Researcher: Which surface of the target does this minibinder cover?

Modeller: It lies across several helices of a plant histidine-containing phosphotransfer protein, on a largely hydrophobic patch bordered by polar and charged side chains. The binder's first and third helices make most of the contacts. All structures and effects here are a model's predictions, so real binding may differ.

Researcher: The target sequence is: MEKKQLHRQIAVMRQSLFDQGYLDEQFVQLEELQDDANPNFVEEVATLYYRDSSRLIHNIEQALEKSPLDFHKLDSYMHQLKGSSSSIGAKKVKAECTQFREYCRTANGEG

The starting binder is: MEELSEFQQLIELLAEIVEELKEDEDEDEELIEFLTFILEEARRIFERAKERGGGGSIAVALFPVFAFAFLSAYLRKKEKNE

Predicted complex (target, then binder):
Amino acid sequence: MEKKQLHRQIAVMRQSLFDQGYLDEQFVQLEELQDDANPNFVEEVATLYYRDSSRLIHNIEQALEKSPLDFHKLDSYMHQLKGSSSSIGAKKVKAECTQFREYCRTANGEG
Amino acid sequence: MEELSEFQQLIELLAEIVEELKEDEDEDEELIEFLTFILEEARRIFERAKERGGGGSIAVALFPVFAFAFLSAYLRKKEKNE
């Protein structure tokens, strides 16, 4: 009984993330690549994404505390985060990176 | 403030999932410890976002993907191992 409720709750979370735009079809493709030849594929990709994005978020936070802001450095971090988010299907993160990069361009006096 | 409301709902859903995992004696303690840590970070992110008046944080957008990617990996392992 408990396993069925757990699986139901996980399915609800999964559907909510797709419905609200946090995930896209790239994540489904990621799940489908896991098979007998690559039995830990989703875990391996998730681990790399966690480590890479954690490093980038830390770097972004440090850069945001400096004055004046180094928009070139921030843009570079956002570009890297957008790339890794595309690989895992993190649609909302990609959108946030794109918006932030637009802000960097505008704040840098470019129109 | 819809983004913070959605984020809070996802935190609460994750918290329920973690509690169900703890009640199963056969569950991976390392996974439970990691998800508990992730949940604590999510609550910290939520409070910081609330203090700043909400919105638009990359951390808020990123966290649900983290939490679910590892949960999906766990679920697929359990299905394989039966």
């Amino acid at each position: 009984m408990e396993k069925k409720q757990l699986h139901r709750q996980i399915a609800v979370m999964r559907q909510s993330l797709f419905d609200q735009g946090y995930l896209d079809e790239q994540f489904v493709q990621l799940e489908e690549l896991q098979d007998d030849a690559n039995p830990n594929f989703v875990e391996e990709v998730a681990t790399l994404y966690y480590r890479d994005s954690s490093r980038l978020i830390h770097n972004i936070e440090q850069a945001l505390e400096k004055s004046p802001l180094d928009f070139h450095k921030l843009d570079s971090y956002m570009h890297q985060l957008k790339g890794s988010s595309s690989s895992i299907g993190a649609k909302k993160v990609k959108a946030e990176c794109t918006q932030f990069r637009e802000y960097c361009r505008t704040a840098n006096g470019e129109g | 403030m819809e983004e913070l409301s959605e984020f809070q709902q996802l935190i609460e859903l994750l918290a329920e999932i973690v509690e169900e995992l703890k009640e199963d004696e056969d569950e991976d303690e390392e996974l439970i410890e990691f998800l508990t840590f992730i949940l604590e970070e999510a609550r910290r992110i939520f409070e910081r976002a609330k203090e700043r008046g909400g919105g638009g944080s990359i951390a808020v957008a990123l966290f649900p993907v983290f939490a679910f990617a590892f949960l999906s990996a766990y679920l697929r392992k359990k299905e394989k191992n039966e």

If we introduce P64A, should we expect the binder to improve?

Modeller: No, expect a large decline. P64, in the binder's third helix, rests against target Y22, and with alanine the binder has no reliable predicted placement. Proline may supply both packing and local shape, so it stays.

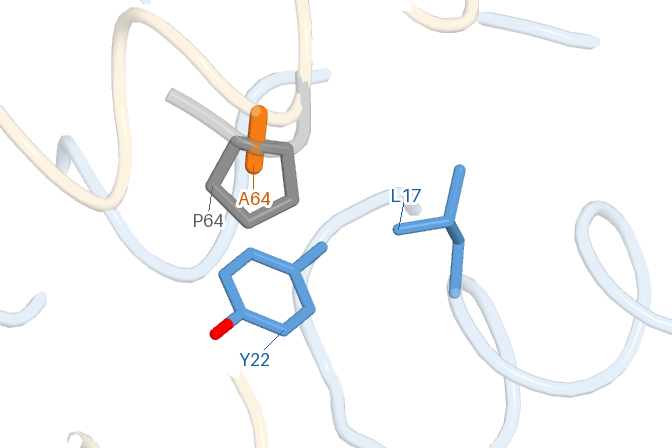
Binder mutation P64A with target L17 and Y22, showing the old side chain in gray, the new in orange and target residues in blue. Dashes in these pictures mark polar contacts in a single prediction; the discussion ignores those that don't recur across predictions.

Researcher: Is G55I something I'd regret ordering?

Modeller: Probably; predicted binding gets worse. This loop glycine has no stable target contact. Isoleucine reaches target I60, E61 and L64, but other packing is lost, including binder I58 against target I57. The loop may need glycine's flexibility.

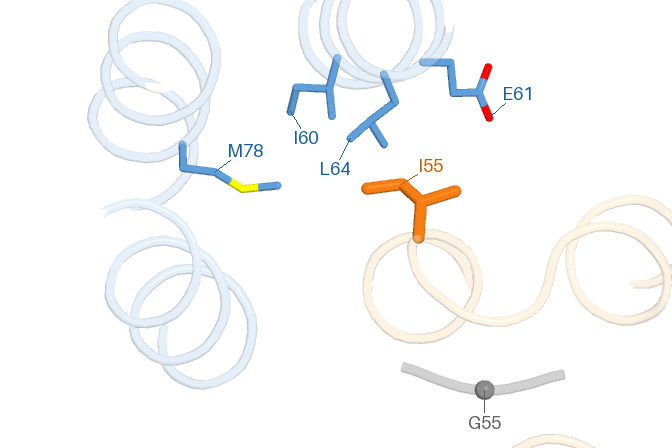
G55I with target I60, E61, L64 and M78, the old binder overlaid on the new pose.

Researcher: Would A61G+F70Y give me a better binder?

Modeller: No, an equivalent one is predicted. In the third helix, glycine only grazes target K92 and V93, where alanine packs, and tyrosine keeps target A46 but loses T47. A new salt bridge from binder E3 to target K92 may compensate. The parent sequence is still the starting design.

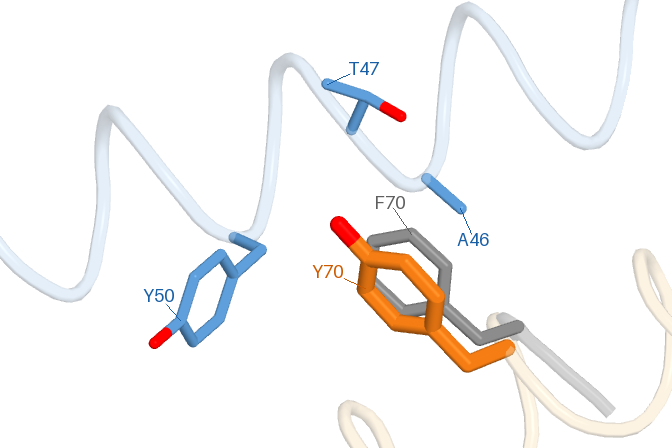
F70Y with target A46, T47 and Y50.

Researcher: Should we expect an improvement from L10F?

Modeller: Yes, improvement is expected, and this variant becomes the parent sequence. The first-helix side chain moves from target L17 and Y22 to M13, a flexible methionine that suits an aromatic ring. Binder E6 also gains a salt bridge to target K92, so the benefit may partly reflect a wider adjustment.

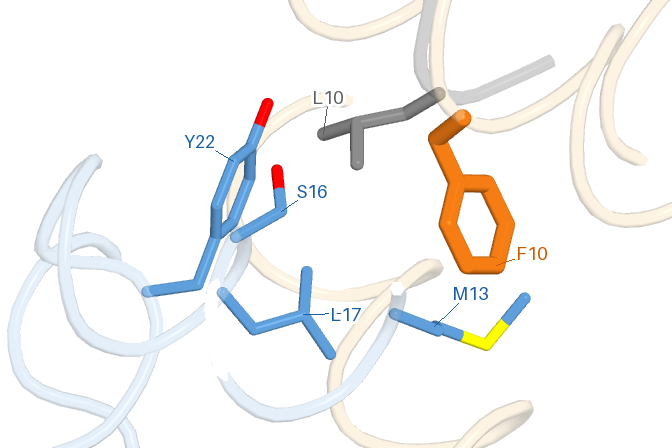
L10F with target M13, S16, L17 and Y22.

Researcher: Would I regret ordering A73K?

Modeller: No, it improves predicted binding. Alanine in the third helix sits against target V42 and E43. Lysine forms a salt bridge with that glutamate, plausibly a better match for an acidic edge. A73K joins L10F in the parent sequence.

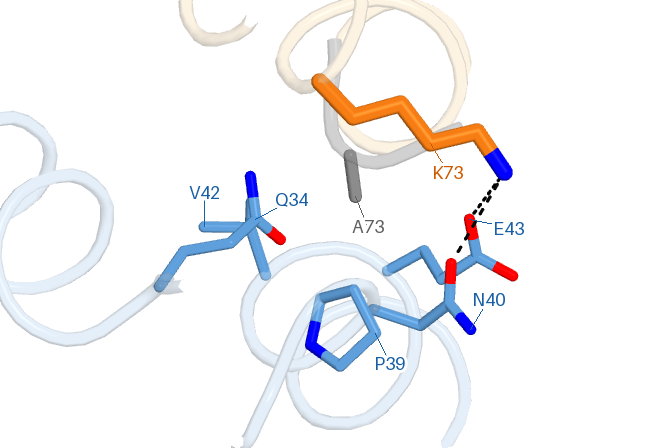
A73K with target Q34, P39, N40, V42 and E43.

Researcher: Would ordering E3D give me a better binder than I have now?

Modeller: No, expect an equivalent binder, so E3 stays. The shorter acid in the first helix gains a salt bridge to target K92 but remains near target E96, where repulsion presumably persists.

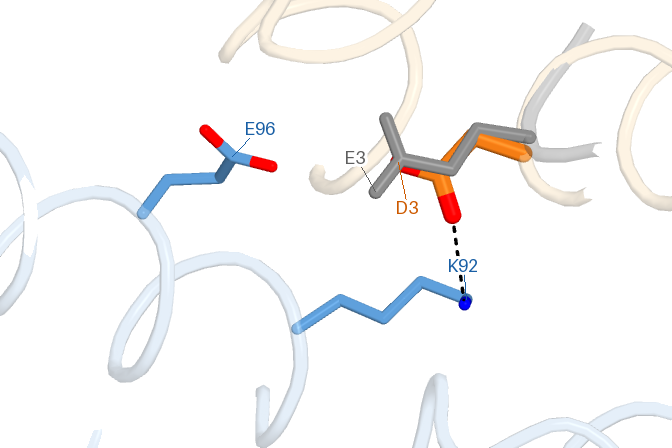
E3D with target K92 and E96.

Researcher: If we introduce F66L, should the binder improve?

Modeller: No, expect no meaningful change. In the third helix, phenylalanine touches target A46 and Y50, while leucine keeps only Y50. Binder F70 picks up target A46, perhaps making the ring dispensable. The parent sequence stands.

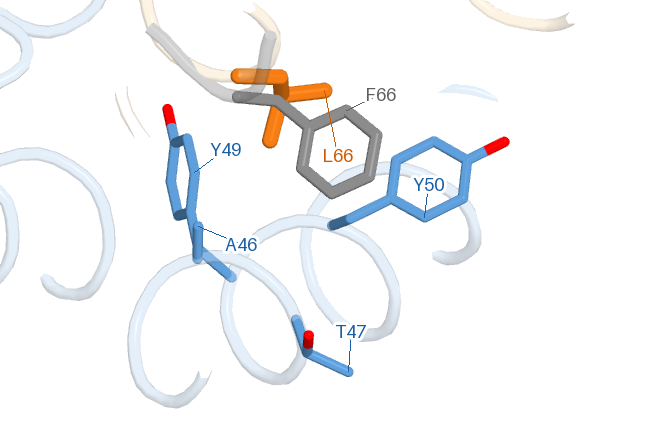
F66L with target A46, T47, Y49 and Y50.

Researcher: Is S57V an order I'd regret?

Modeller: Not really; modelled binding is about the same. The loop serine has no lasting target partner, and valine meets target E96, whose charge probably offers a hydrophobic group little. It isn't carried forward.

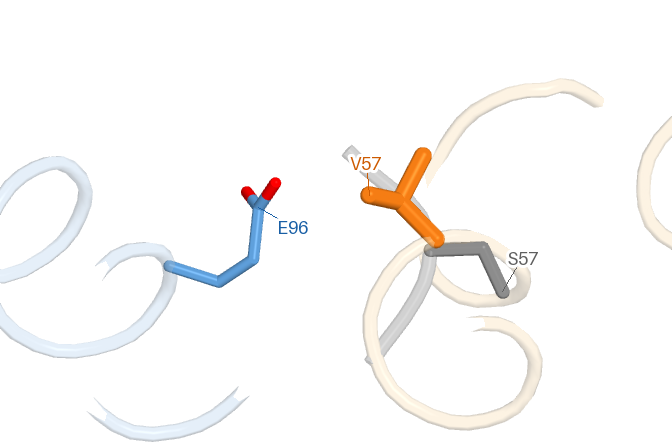
S57V with target E96.

Researcher: Would K73I give me a better binder?

Modeller: No, a far worse one is predicted. Isoleucine touches target V42 and E43, as alanine does, but gives up lysine's salt bridge. Binder K77 pairs with target E43 instead, apparently without compensating, and binder S72 loses its hydrogen bond to target Q34. Lysine stays.

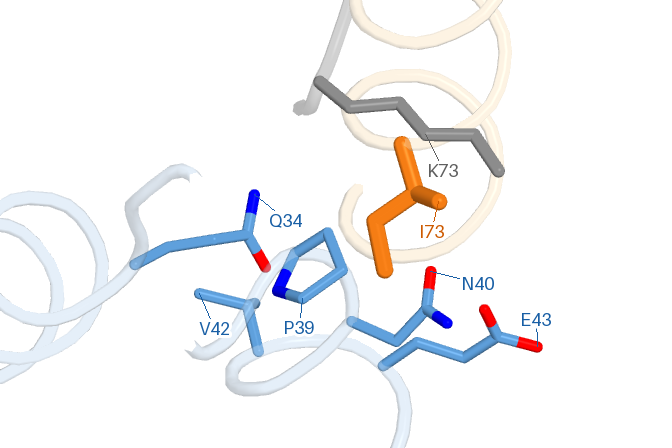
K73I with target Q34, P39, N40, V42 and E43.

Researcher: Should we expect L75I to help?

Modeller: No, expect a decline. This third-helix leucine fits against target H7, I10, A11 and R14, whereas isoleucine retains only I10 and R14. The bond from binder S72 to target Q34 also goes. Branching nearer the backbone seems to fit poorly, so leucine remains.

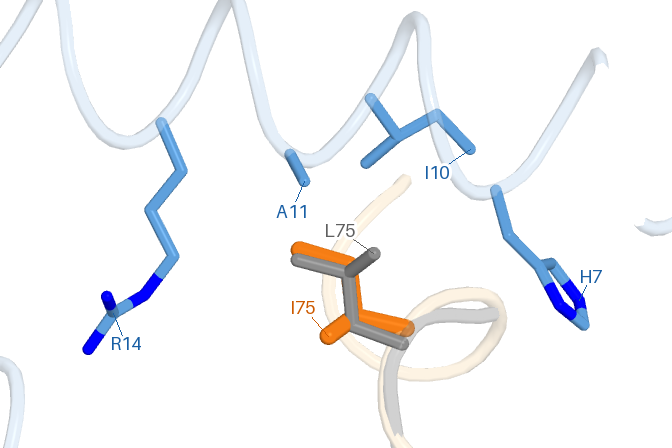
L75I with target H7, I10, A11 and R14.

Researcher: Would I regret F7L+S72G, binding-wise?

Modeller: Probably; predicted binding gets much worse. Binder position 7, in the first helix, loses a backbone hydrogen bond to target Y22, and position 72, in the third, loses its bond to target Q34. Either loss could matter, and neither mutation is kept.

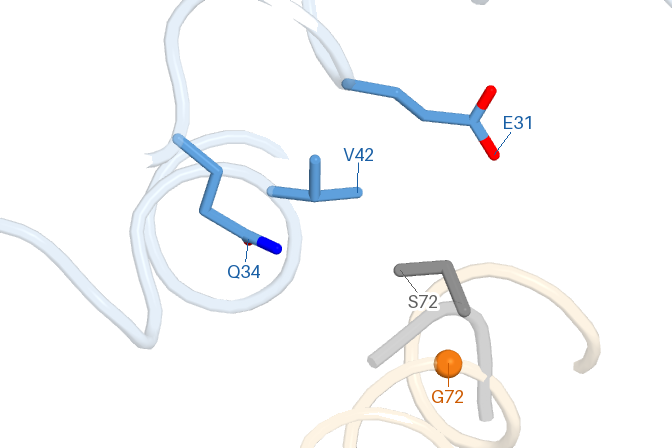
S72G with target E31, Q34 and V42.

Researcher: Would ordering S72L alone get me a better binder?

Modeller: No, expect a worse one. Leucine cannot make serine's hydrogen bond to target Q34 and only brushes target I10 and V42. This suggests the site prefers a small polar group, and serine stays.

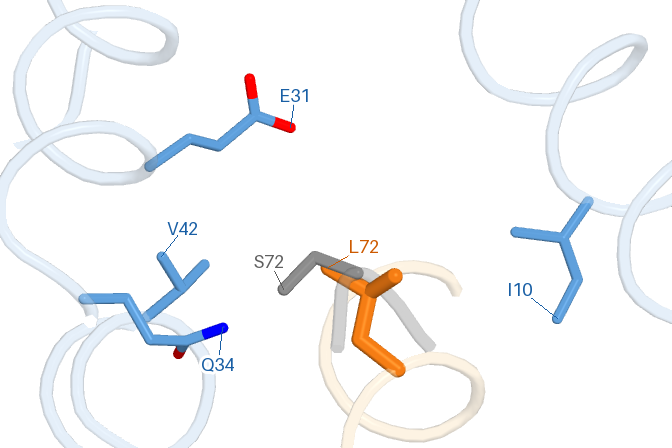
S72L with target I10, E31, Q34 and V42.

Researcher: If we introduce F66L+F70Y, should we expect a gain?

Modeller: No, expect little change. Leucine again keeps target Y50 and loses A46. Tyrosine retains target E43, reaches A46 and hydrogen-bonds to T47. Lost hydrogen bonds from the first helix to target Q20 and Y22 may offset that. The parent sequence is unchanged.

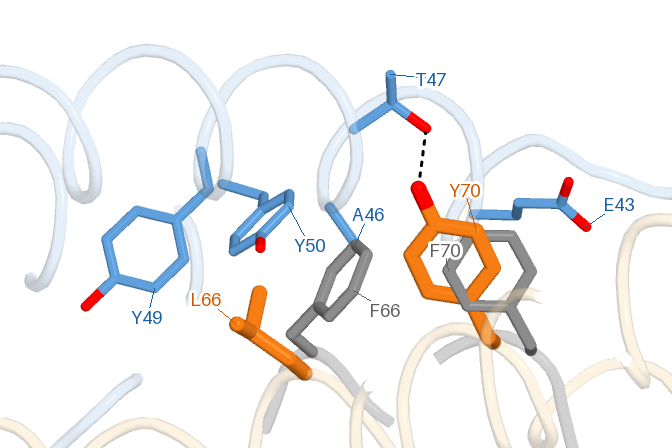
F66L+F70Y with target E43, A46, T47, Y49 and Y50.

Researcher: Is L62E+F66Y something I'd regret ordering?

Modeller: No, computed binding improves, and both enter the parent sequence. L62, in the binder's third helix, lies against target Y49, Y50 and V93. Glutamate gives up V93 but keeps both tyrosines and hydrogen-bonds to target Y49 and S53. Binder Y66 preserves the packing against target A46 and Y50. Pairing with the target's hydroxyls may explain the gain, though no variant isolates either mutation.

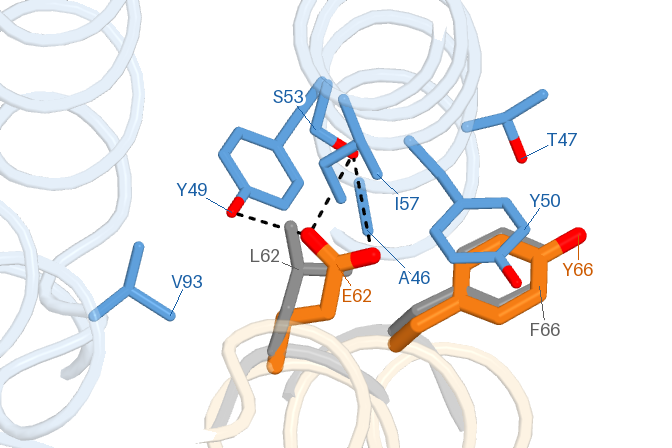
L62E+F66Y with target A46, Y49, Y50, S53 and V93.

Researcher: Would A61V+F70Y give me a better binder than that?

Modeller: No, a worse one is predicted, so neither is kept. Valine adds target Y22 to alanine's contacts with K92 and V93, and tyrosine adds a hydrogen bond to target T47. However, binder F7 loses its bond to target Y22, and binder P64 leaves target L17. Crowding by valine is plausible, since the other F70Y variants are neutral, but unproven.

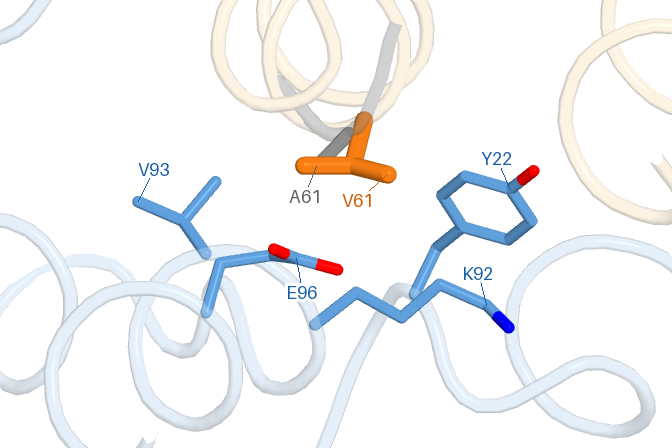
A61V with target Y22, K92, V93 and E96.

Researcher: Should we expect the binder to improve with E79L?

Modeller: No, expect no meaningful change. Neither side chain at this loop position engages the target consistently, so glutamate stays.

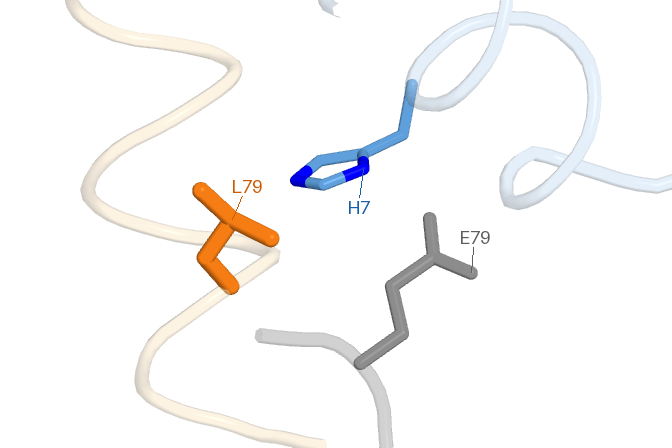
E79L with target H7, the old binder overlaid on the new pose.

Researcher: Which design comes out best overall?

Modeller: The one carrying L10F+L62E+F66Y+A73K, predicted to be far better than the start, with a confidently modelled interface. Its sequence is: MEELSEFQQFIELLAEIVEELKEDEDEDEELIEFLTFILEEARRIFERAKERGGGGSIAVAEFPVYAFAFLSKYLRKKEKNE

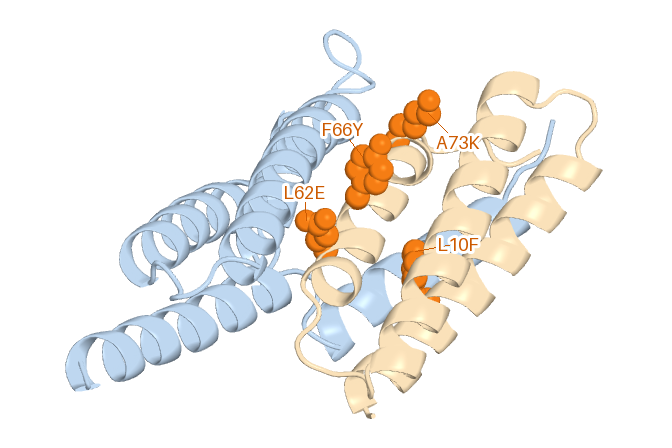
The whole final complex, with the target pale blue, the binder pale orange and side chains that differ from the start as orange spheres.

Researcher: What does this target want from a binder?

Modeller: The predictions favor a hydrophobic center with matched polar partners around it. Binder F10 covers target M13, binder P64 and V65 meet target Y22, and binder F68 and L75 lie against target I10 and R14, although V65 and F68 are never varied. Around these, the predictions favor lysine at binder position 73 near target E43, serine at 72 for target Q34, and glutamate at 62 together with tyrosine at 66 along target A46, Y49, Y50 and S53.

They disfavor alanine at binder position 64, isoleucine at 55, 73 or 75, leucine at 72, and the pairs F7L+S72G and A61V+F70Y. An added contact often brings no predicted benefit, particularly when existing packing or hydrogen bonds are lost with it.